Side-chain changes in a nanobody against an Enterococcaceae RNase H domain protein

The target was an RNase H type-1 domain-containing protein from Enterococcaceae, possibly just one domain of it: MLKIFTDAATNLERSGGGIVIISDKQKQLAIPMTEKNNHQAELAVILYALNYLVDHQLNDQSVLLYSDSKTAIKILDQGQTKNKLFLPYLSEFNELAPLFPLLILQWIPEAKNKGADNLARQGLRKEL

The binder was a nanobody, which started as: QVQLVETGGGLVQPGGSLRLSCTASGYLFGFLNMNWVRQAPGKGLEWLSGIIGPENETYYVDSVKGRFTISRDNAKNTLYLQMNSLQPDDTAVYFCARFYRRGDDVSSAKYWGQGTQVTVSS

In silico complex, binder last:
Amino acid sequence: MLKIFTDAATNLERSGGGIVIISDKQKQLAIPMTEKNNHQAELAVILYALNYLVDHQLNDQSVLLYSDSKTAIKILDQGQTKNKLFLPYLSEFNELAPLFPLLILQWIPEAKNKGADNLARQGLRKEL
Amino acid sequence: QVQLVETGGGLVQPGGSLRLSCTASGYLFGFLNMNWVRQAPGKGLEWLSGIIGPENETYYVDSVKGRFTISRDNAKNTLYLQMNSLQPDDTAVYFCARFYRRGDDVSSAKYWGQGTQVTVSS
Repeated sequence: MLKIFTDAATNLERSGGGIVIISDKQKQLAIPMTEKNNHQAELAVILYALNYLVDHQLNDQSVLLYSDSKTAIKILDQGQTKNKLFLPYLSEFNELAPLFPLLILQWIPEAKNKGADNLARQGLRKEL
Repeated sequence: QVQLVETGGGLVQPGGSLRLSCTASGYLFGFLNMNWVRQAPGKGLEWLSGIIGPENETYYVDSVKGRFTISRDNAKNTLYLQMNSLQPDDTAVYFCARFYRRGDDVSSAKYWGQGTQVTVSS
């Protein structure tokens, strides 16, 4: 089983993503991202995490992913959105999700997501 | 959804260099598993190189290792292939492609560009 924590940080020009992957060891990623909208950035960092797992062949096990974005979790759980800003992210998720035997998205309070938040702020400072 | 467009092909002398570009339309470029594949005249598809986000980890087939360098500029949604020390047997149509898995399995490619011709000749 993999436990994953994601968070995003945004400013007026861009965003940073933070990812913590927990198994027997921790993997920590701080990612420069291009999204300026905070909800798009939260969706993007989740997709970064899922793509990382697929690309590293870690998707053959149960995955529990935590986010403090109620909006992102709601969109991905519902599998639909009328908002054009989120459609490309949902489309990518719909292509990725079937590659996982079991993928669970769970909301958590911001106070329980400080590790990913710190990495997101680090990602915001990195060059693209 | 994702559209890929290759540019930068052309005619070059043996020993020469070219830089191919692949511009992606759409979103999320920086974490996509992006790859270069070529097809020589009368031959099958040959995987050359891949770059995997978010740490930009790179992979190469042995025949191009040291001569070709894959990179990307996420701000411009652009993938690059720098090709040095080109030889006549590098003549091919070069494609960029998005893969879902690491490695040289072209069957895992989801989206392809239209290709750009590279010709290495005296």

The site was mostly helical, formed by target residues from Ala44 to His56 and from Pro88 to Leu99, with Lys27, Leu29 and Ile31 contributed by a strand. The nanobody's CDR1 loop covered a largely hydrophobic patch around target Leu47, Tyr48 and Tyr89. CDR2 reached the strand and target Asp55 and His56, while CDR3 faced the target's acidic Glu92 and Glu95.

Residues are numbered sequentially along each chain, not by an antibody scheme. All structures and binding changes here were predicted by computation, and none was observed experimentally. Each mutant was made from, and compared with, the best design so far, called the baseline.

1. Binder lysine 110 in CDR3, which only grazed target Glu95, was changed to histidine. Computed binding went down. The mutant could not be placed reliably on the target, so its contacts were unknown. Histidine is shorter and mostly uncharged, and may have been a poorer partner for the carboxylate.

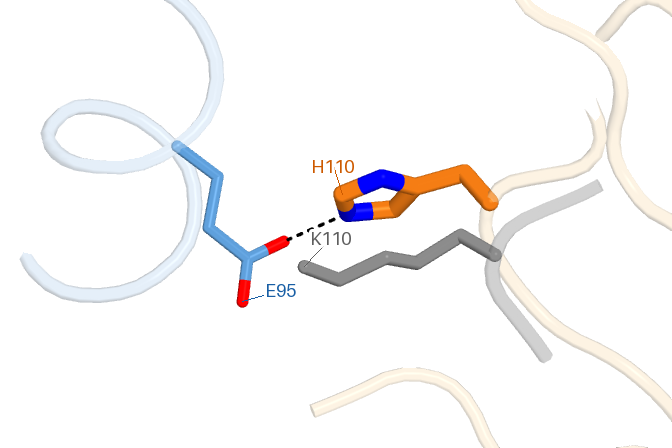
Lysine 110 to histidine beside target Glu95, with the old side chain gray, the new one orange and the target blue. In every panel, a dashed line is a polar contact in that particular model; the description keeps to bonds found in a majority of the models.

2. The same lysine 110, at the fringe of target Glu95, was changed to arginine. This was predicted to be harmful, and the binding geometry was again uncertain. Since arginine keeps the positive charge, the position seemed to depend on something more, perhaps lysine's slim, flexible shape.

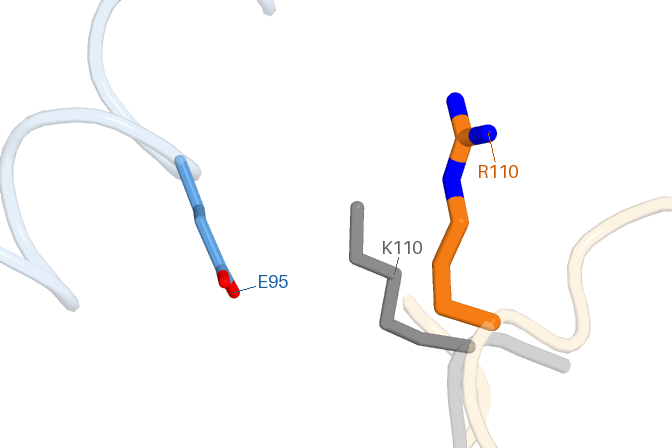
Lysine 110 to arginine, with target Glu95.

3. Two binder changes came together, phenylalanine 31 to tyrosine and isoleucine 52 to arginine. Phe31 in CDR1 lay against target Leu47, Tyr48 and Asn51, with a backbone hydrogen bond to Tyr48, while Ile52 in CDR2 rested on target Asp55. Predicted affinity was lower, and no trustworthy complex emerged. Either a hydroxyl in a hydrophobic patch or a long, charged replacement for isoleucine could have been responsible.

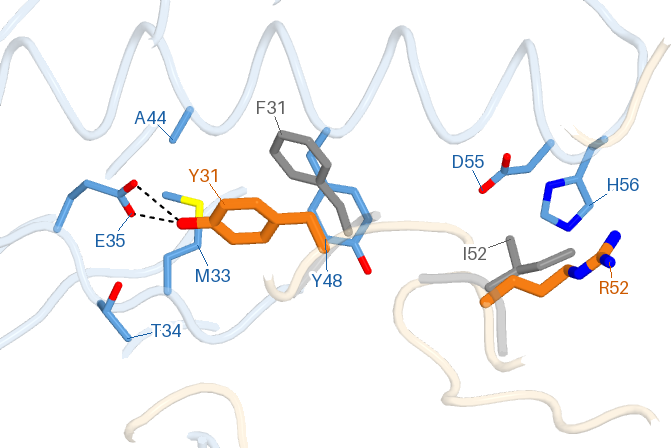
Phenylalanine 31 to tyrosine and isoleucine 52 to arginine, with target residues including Ala44, Tyr48, Asp55 and His56.

4. Phenylalanine 31 to tyrosine, at the patch around target Leu47, was next paired with proline 54 to asparagine. Binder Pro54 sat against target Ile31 and Tyr48. The pair was predicted to weaken binding, and the nanobody's placement was unresolved. Both changes put polar groups against largely nonpolar surface, a plausible cost that could not be assigned to either alone.

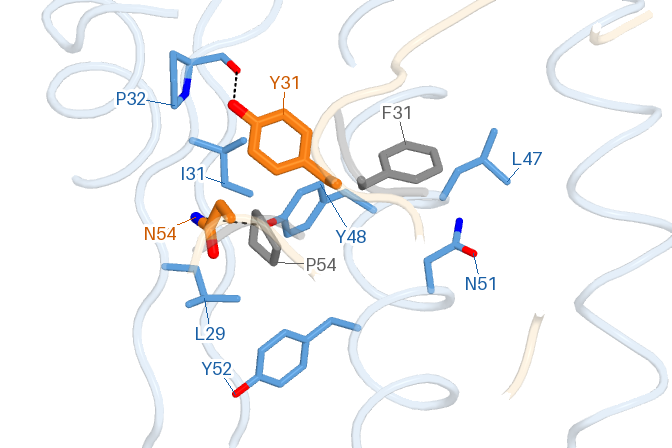
Phenylalanine 31 to tyrosine and proline 54 to asparagine, near target Leu29, Ile31, Tyr48 and Tyr52.

5. Changing binder phenylalanine 31 to glycine removed the ring that met target Leu47, Tyr48 and Asn51. This was predicted to be tolerated, with no clear gain, so the baseline stayed. Gly31 merely brushed target Tyr48 and Asp55, and the binder lost contacts with target Tyr89, Leu29 and His56. However, binder Leu32 now reached target Asn51 and binder Lys110 settled against target Glu95, a rearrangement that may have offset the losses.

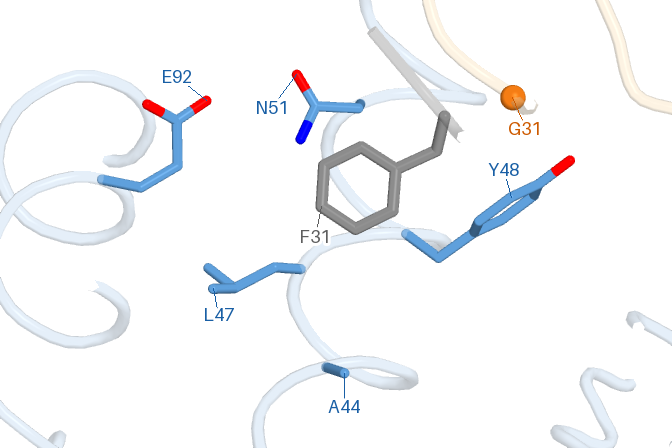
Phenylalanine 31 to glycine, among target Ala44, Leu47, Tyr48, Asn51 and Glu92.

6. This mutant combined phenylalanine 31 to tyrosine, beside target Tyr48, with arginine 98 to tyrosine. Binder Arg98 in CDR3 made a hydrogen bond to target Asn51 and a salt bridge to target Glu92. Computed binding went down sharply, leaving no dependable structure. Tyrosine cannot form that salt bridge, which may explain the size of the drop, although the change at 98 was not tested alone.

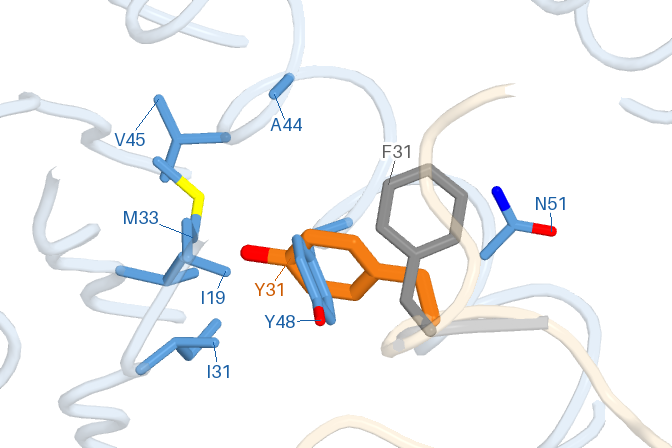
Phenylalanine 31 to tyrosine, laid onto the baseline's pose, with target Ile31, Ala44, Tyr48 and Asn51 among the residues drawn.

7. Binder glycine 30 was changed to serine and tyrosine 111 to phenylalanine. Gly30 lightly touched target Tyr48, and Tyr111 was hydrogen-bonded to target Glu95. The combination was predicted to be damaging. Its contacts could not be read with confidence, but phenylalanine lacks the hydroxyl for that bond, and serine may also have restricted the CDR1 backbone.

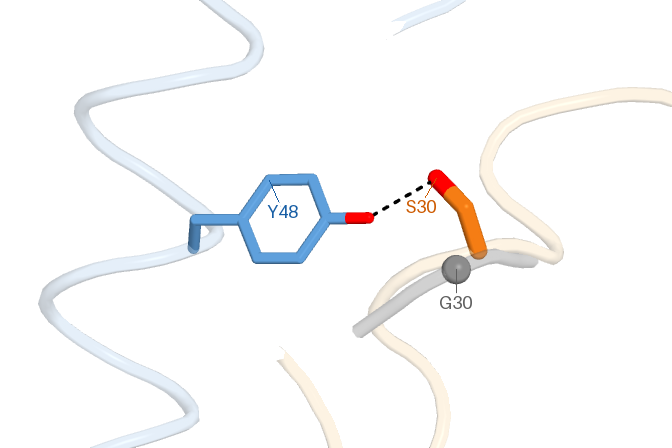
Glycine 30 to serine, beside target Tyr48.

8. Leucine 32 to glycine in CDR1 came with glycine 103 to threonine in CDR3. Neither original residue had a persistent contact with the target. Predicted affinity was higher, and this mutant became the baseline. Gly32 skimmed target Asn51 and Asp55, and Thr103 just reached Asp55. Binder Asn33 gained a backbone hydrogen bond to that aspartate, while binder Tyr100 lost its bond to target Glu95. The benefit probably came from how the loops settled, though the two changes shared the credit.

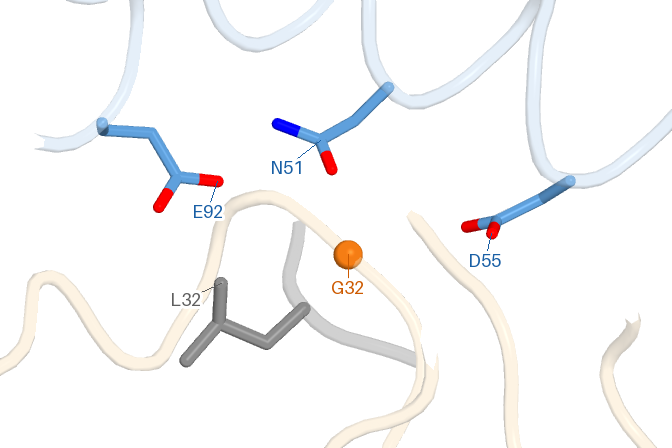
Leucine 32 to glycine, with target Asn51, Asp55 and Glu92.

9. Binder tyrosine 100 was changed to alanine. In the new baseline, the tyrosine hydrogen-bonded to target Glu92 and lay across target Glu95, Leu96 and Leu99. The change was predicted to be advantageous and was carried forward. Ala100 made only glancing contact with target Val54 and Leu99, so the contacts did not explain the gain.

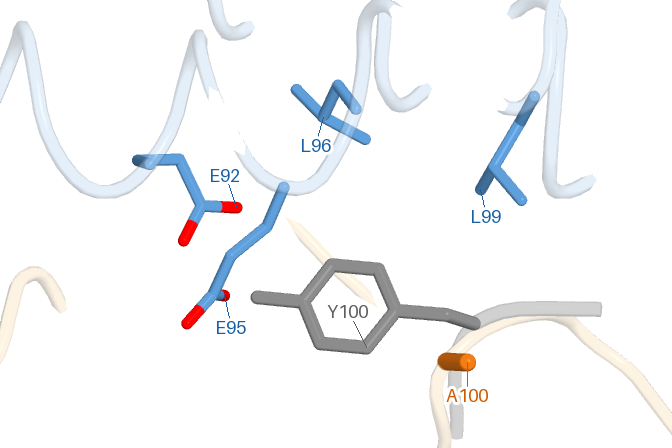
Tyrosine 100 to alanine, with target Glu92, Glu95, Leu96 and Leu99.

10. Glutamate 57 to serine was combined with alanine 100 to isoleucine. Binder Glu57 had a hydrogen bond to target His56, and Ala100 lay at the edge of target Val54 and Leu99. Predicted affinity was much lower. Ser57 held no lasting contact, and Ile100 only grazed target Val54 and Asp55. Binder Phe31 also came away from target Ala44, and binder Glu55 from target Leu29. Losing the histidine bond was a likely cost, though the branched isoleucine may have contributed.

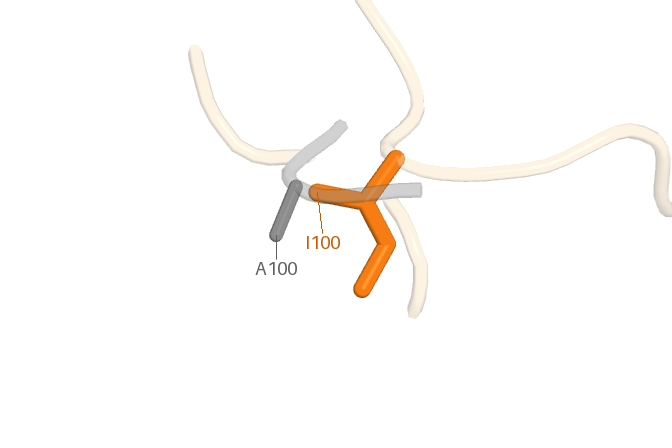
Alanine 100 to isoleucine, with no target residue close enough to be drawn.

11. Adjacent CDR2 residues were changed, isoleucine 52 to arginine and glycine 53 to phenylalanine. Ile52 leaned on target Asp55, and Gly53 was just within reach of target Tyr52 and His56. The pair was predicted to be severely damaging, with no convincing bound arrangement. Two bulky side chains probably crowded a loop lying close to the helix. Arginine at 52 had now appeared in two unfavorable pairs, despite the nearby negative charge.

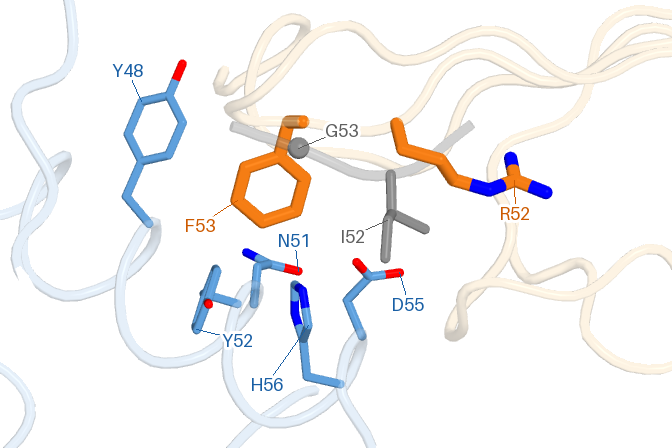
Isoleucine 52 to arginine and glycine 53 to phenylalanine, near target Tyr52, Asp55 and His56.

12. Binder phenylalanine 31 was changed to methionine and arginine 102 to glycine. Phe31 by now nestled among target Ala44, Leu47, Tyr48 and Tyr89, while Arg102 lay against target Asp55 and bonded to it through the backbone. Computed binding went up, and both changes entered the baseline. Met31 met the same residues as the ring had, and Gly102 kept the backbone bond. Flexible methionine may have fitted the patch more comfortably, or shedding the arginine side chain may have eased CDR3.

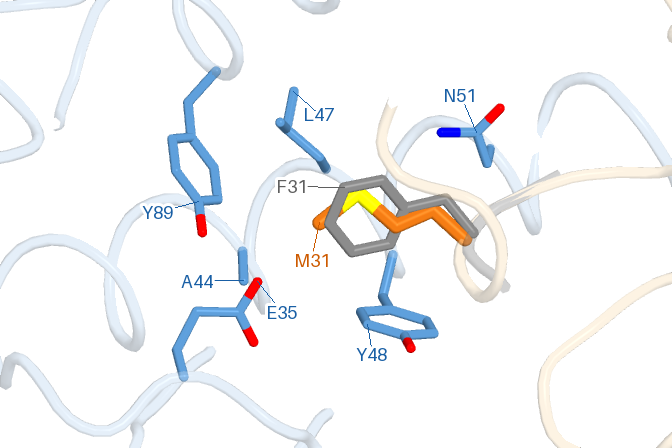
Phenylalanine 31 to methionine, amid target residues including Ala44, Leu47, Tyr48 and Tyr89.

13. Glycine 30 to proline was paired with isoleucine 52 to serine. Binder Gly30 brushed target Tyr48, and Ile52 covered target Asp55 and His56. This was predicted to weaken binding greatly. Pro30 pressed against Tyr48, but Ser52 reached only Asp55. That aspartate also lost its packing with binder Asn33 and its bond to the backbone of binder Gly102. The contacts around it seemed to have loosened, whether through the smaller serine or a stiffer CDR1.

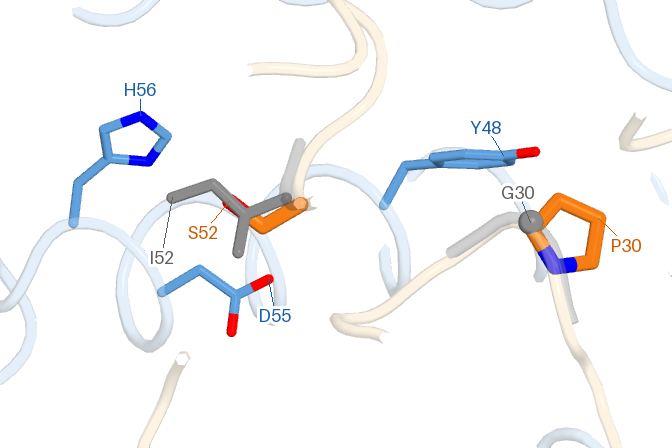
Glycine 30 to proline and isoleucine 52 to serine, with target Tyr48, Asp55 and His56.

14. Methionine 31 to phenylalanine and glycine 32 to leucine restored the starting CDR1. Met31 occupied the patch of target Ala44, Leu47, Tyr48 and Tyr89, and Gly32 skimmed target Asn51 and Asp55. Computed binding went down steeply, and the complex could not be modelled with confidence. This suggested that Met31, Gly32 or both mattered in this baseline, perhaps by letting the loop adapt to the helix.

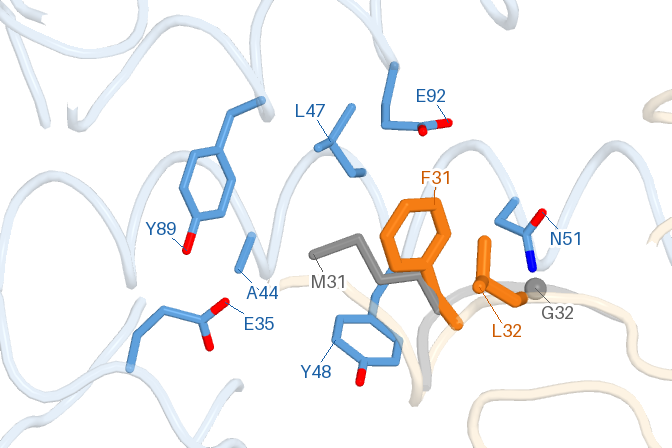
Methionine 31 to phenylalanine and glycine 32 to leucine, near target Leu47, Tyr48, Asn51 and Tyr89.

15. Binder alanine 100, in faint contact with target Val54 and Leu99, was changed back to tyrosine. The change was predicted to be harmless but no help, and the baseline was kept. Tyr100 touched those same residues just as lightly, without regaining its earlier contacts, and binder Tyr111 lost its hydrogen bond to target Glu95. Alanine's advantage in mutant 9 therefore appeared to depend on the surrounding sequence.

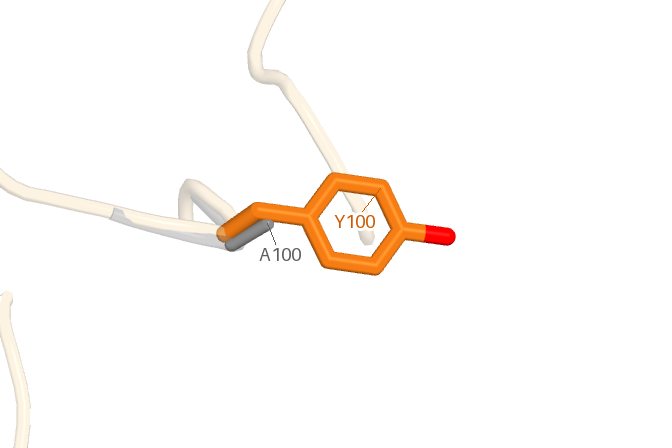
Alanine 100 to tyrosine, with no target residue near enough to show.

The best design overall was mutant 12: QVQLVETGGGLVQPGGSLRLSCTASGYLFGMGNMNWVRQAPGKGLEWLSGIIGPENETYYVDSVKGRFTISRDNAKNTLYLQMNSLQPDDTAVYFCARFARGTDDVSSAKYWGQGTQVTVSS

It differed from the start in carrying Met31, Gly32, Ala100, Gly102 and Thr103. Its predicted affinity was much higher, and its interface was modelled with confidence.

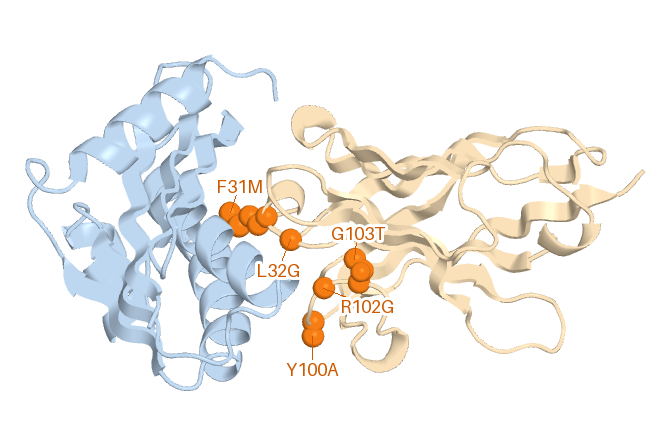
The whole final complex, with the target pale blue, the binder pale orange and side chains that differ from the start as orange spheres.

For this target, the predictions favored nonpolar side chains over the hydrophobic surface. Binder Met31, with glycine beside it, covered target Ala44, Leu47, Tyr48 and Tyr89, binder Leu28 also met Tyr89, and binder Pro54 spanned target Leu29, Ile31, Tyr48 and Tyr52. Target Asp55 drew on all three loops, through hydrogen bonds from Asn33 and the Gly102 backbone and packing from Ile52.

Around that center, the predictions favored matched polar partners: binder Glu55 for target Lys27, binder Glu57 for target His56, binder Arg98 for target Asn51 and Glu92, and binder Lys110 and Tyr111 for target Glu95. Alanine was enough at binder position 100. The predictions argued against histidine or arginine at 110 and, on the weaker evidence of paired changes, against tyrosine at 31, bulk at 53, and replacing binder Gly30, Ile52, Pro54, Glu57, Arg98 or Tyr111.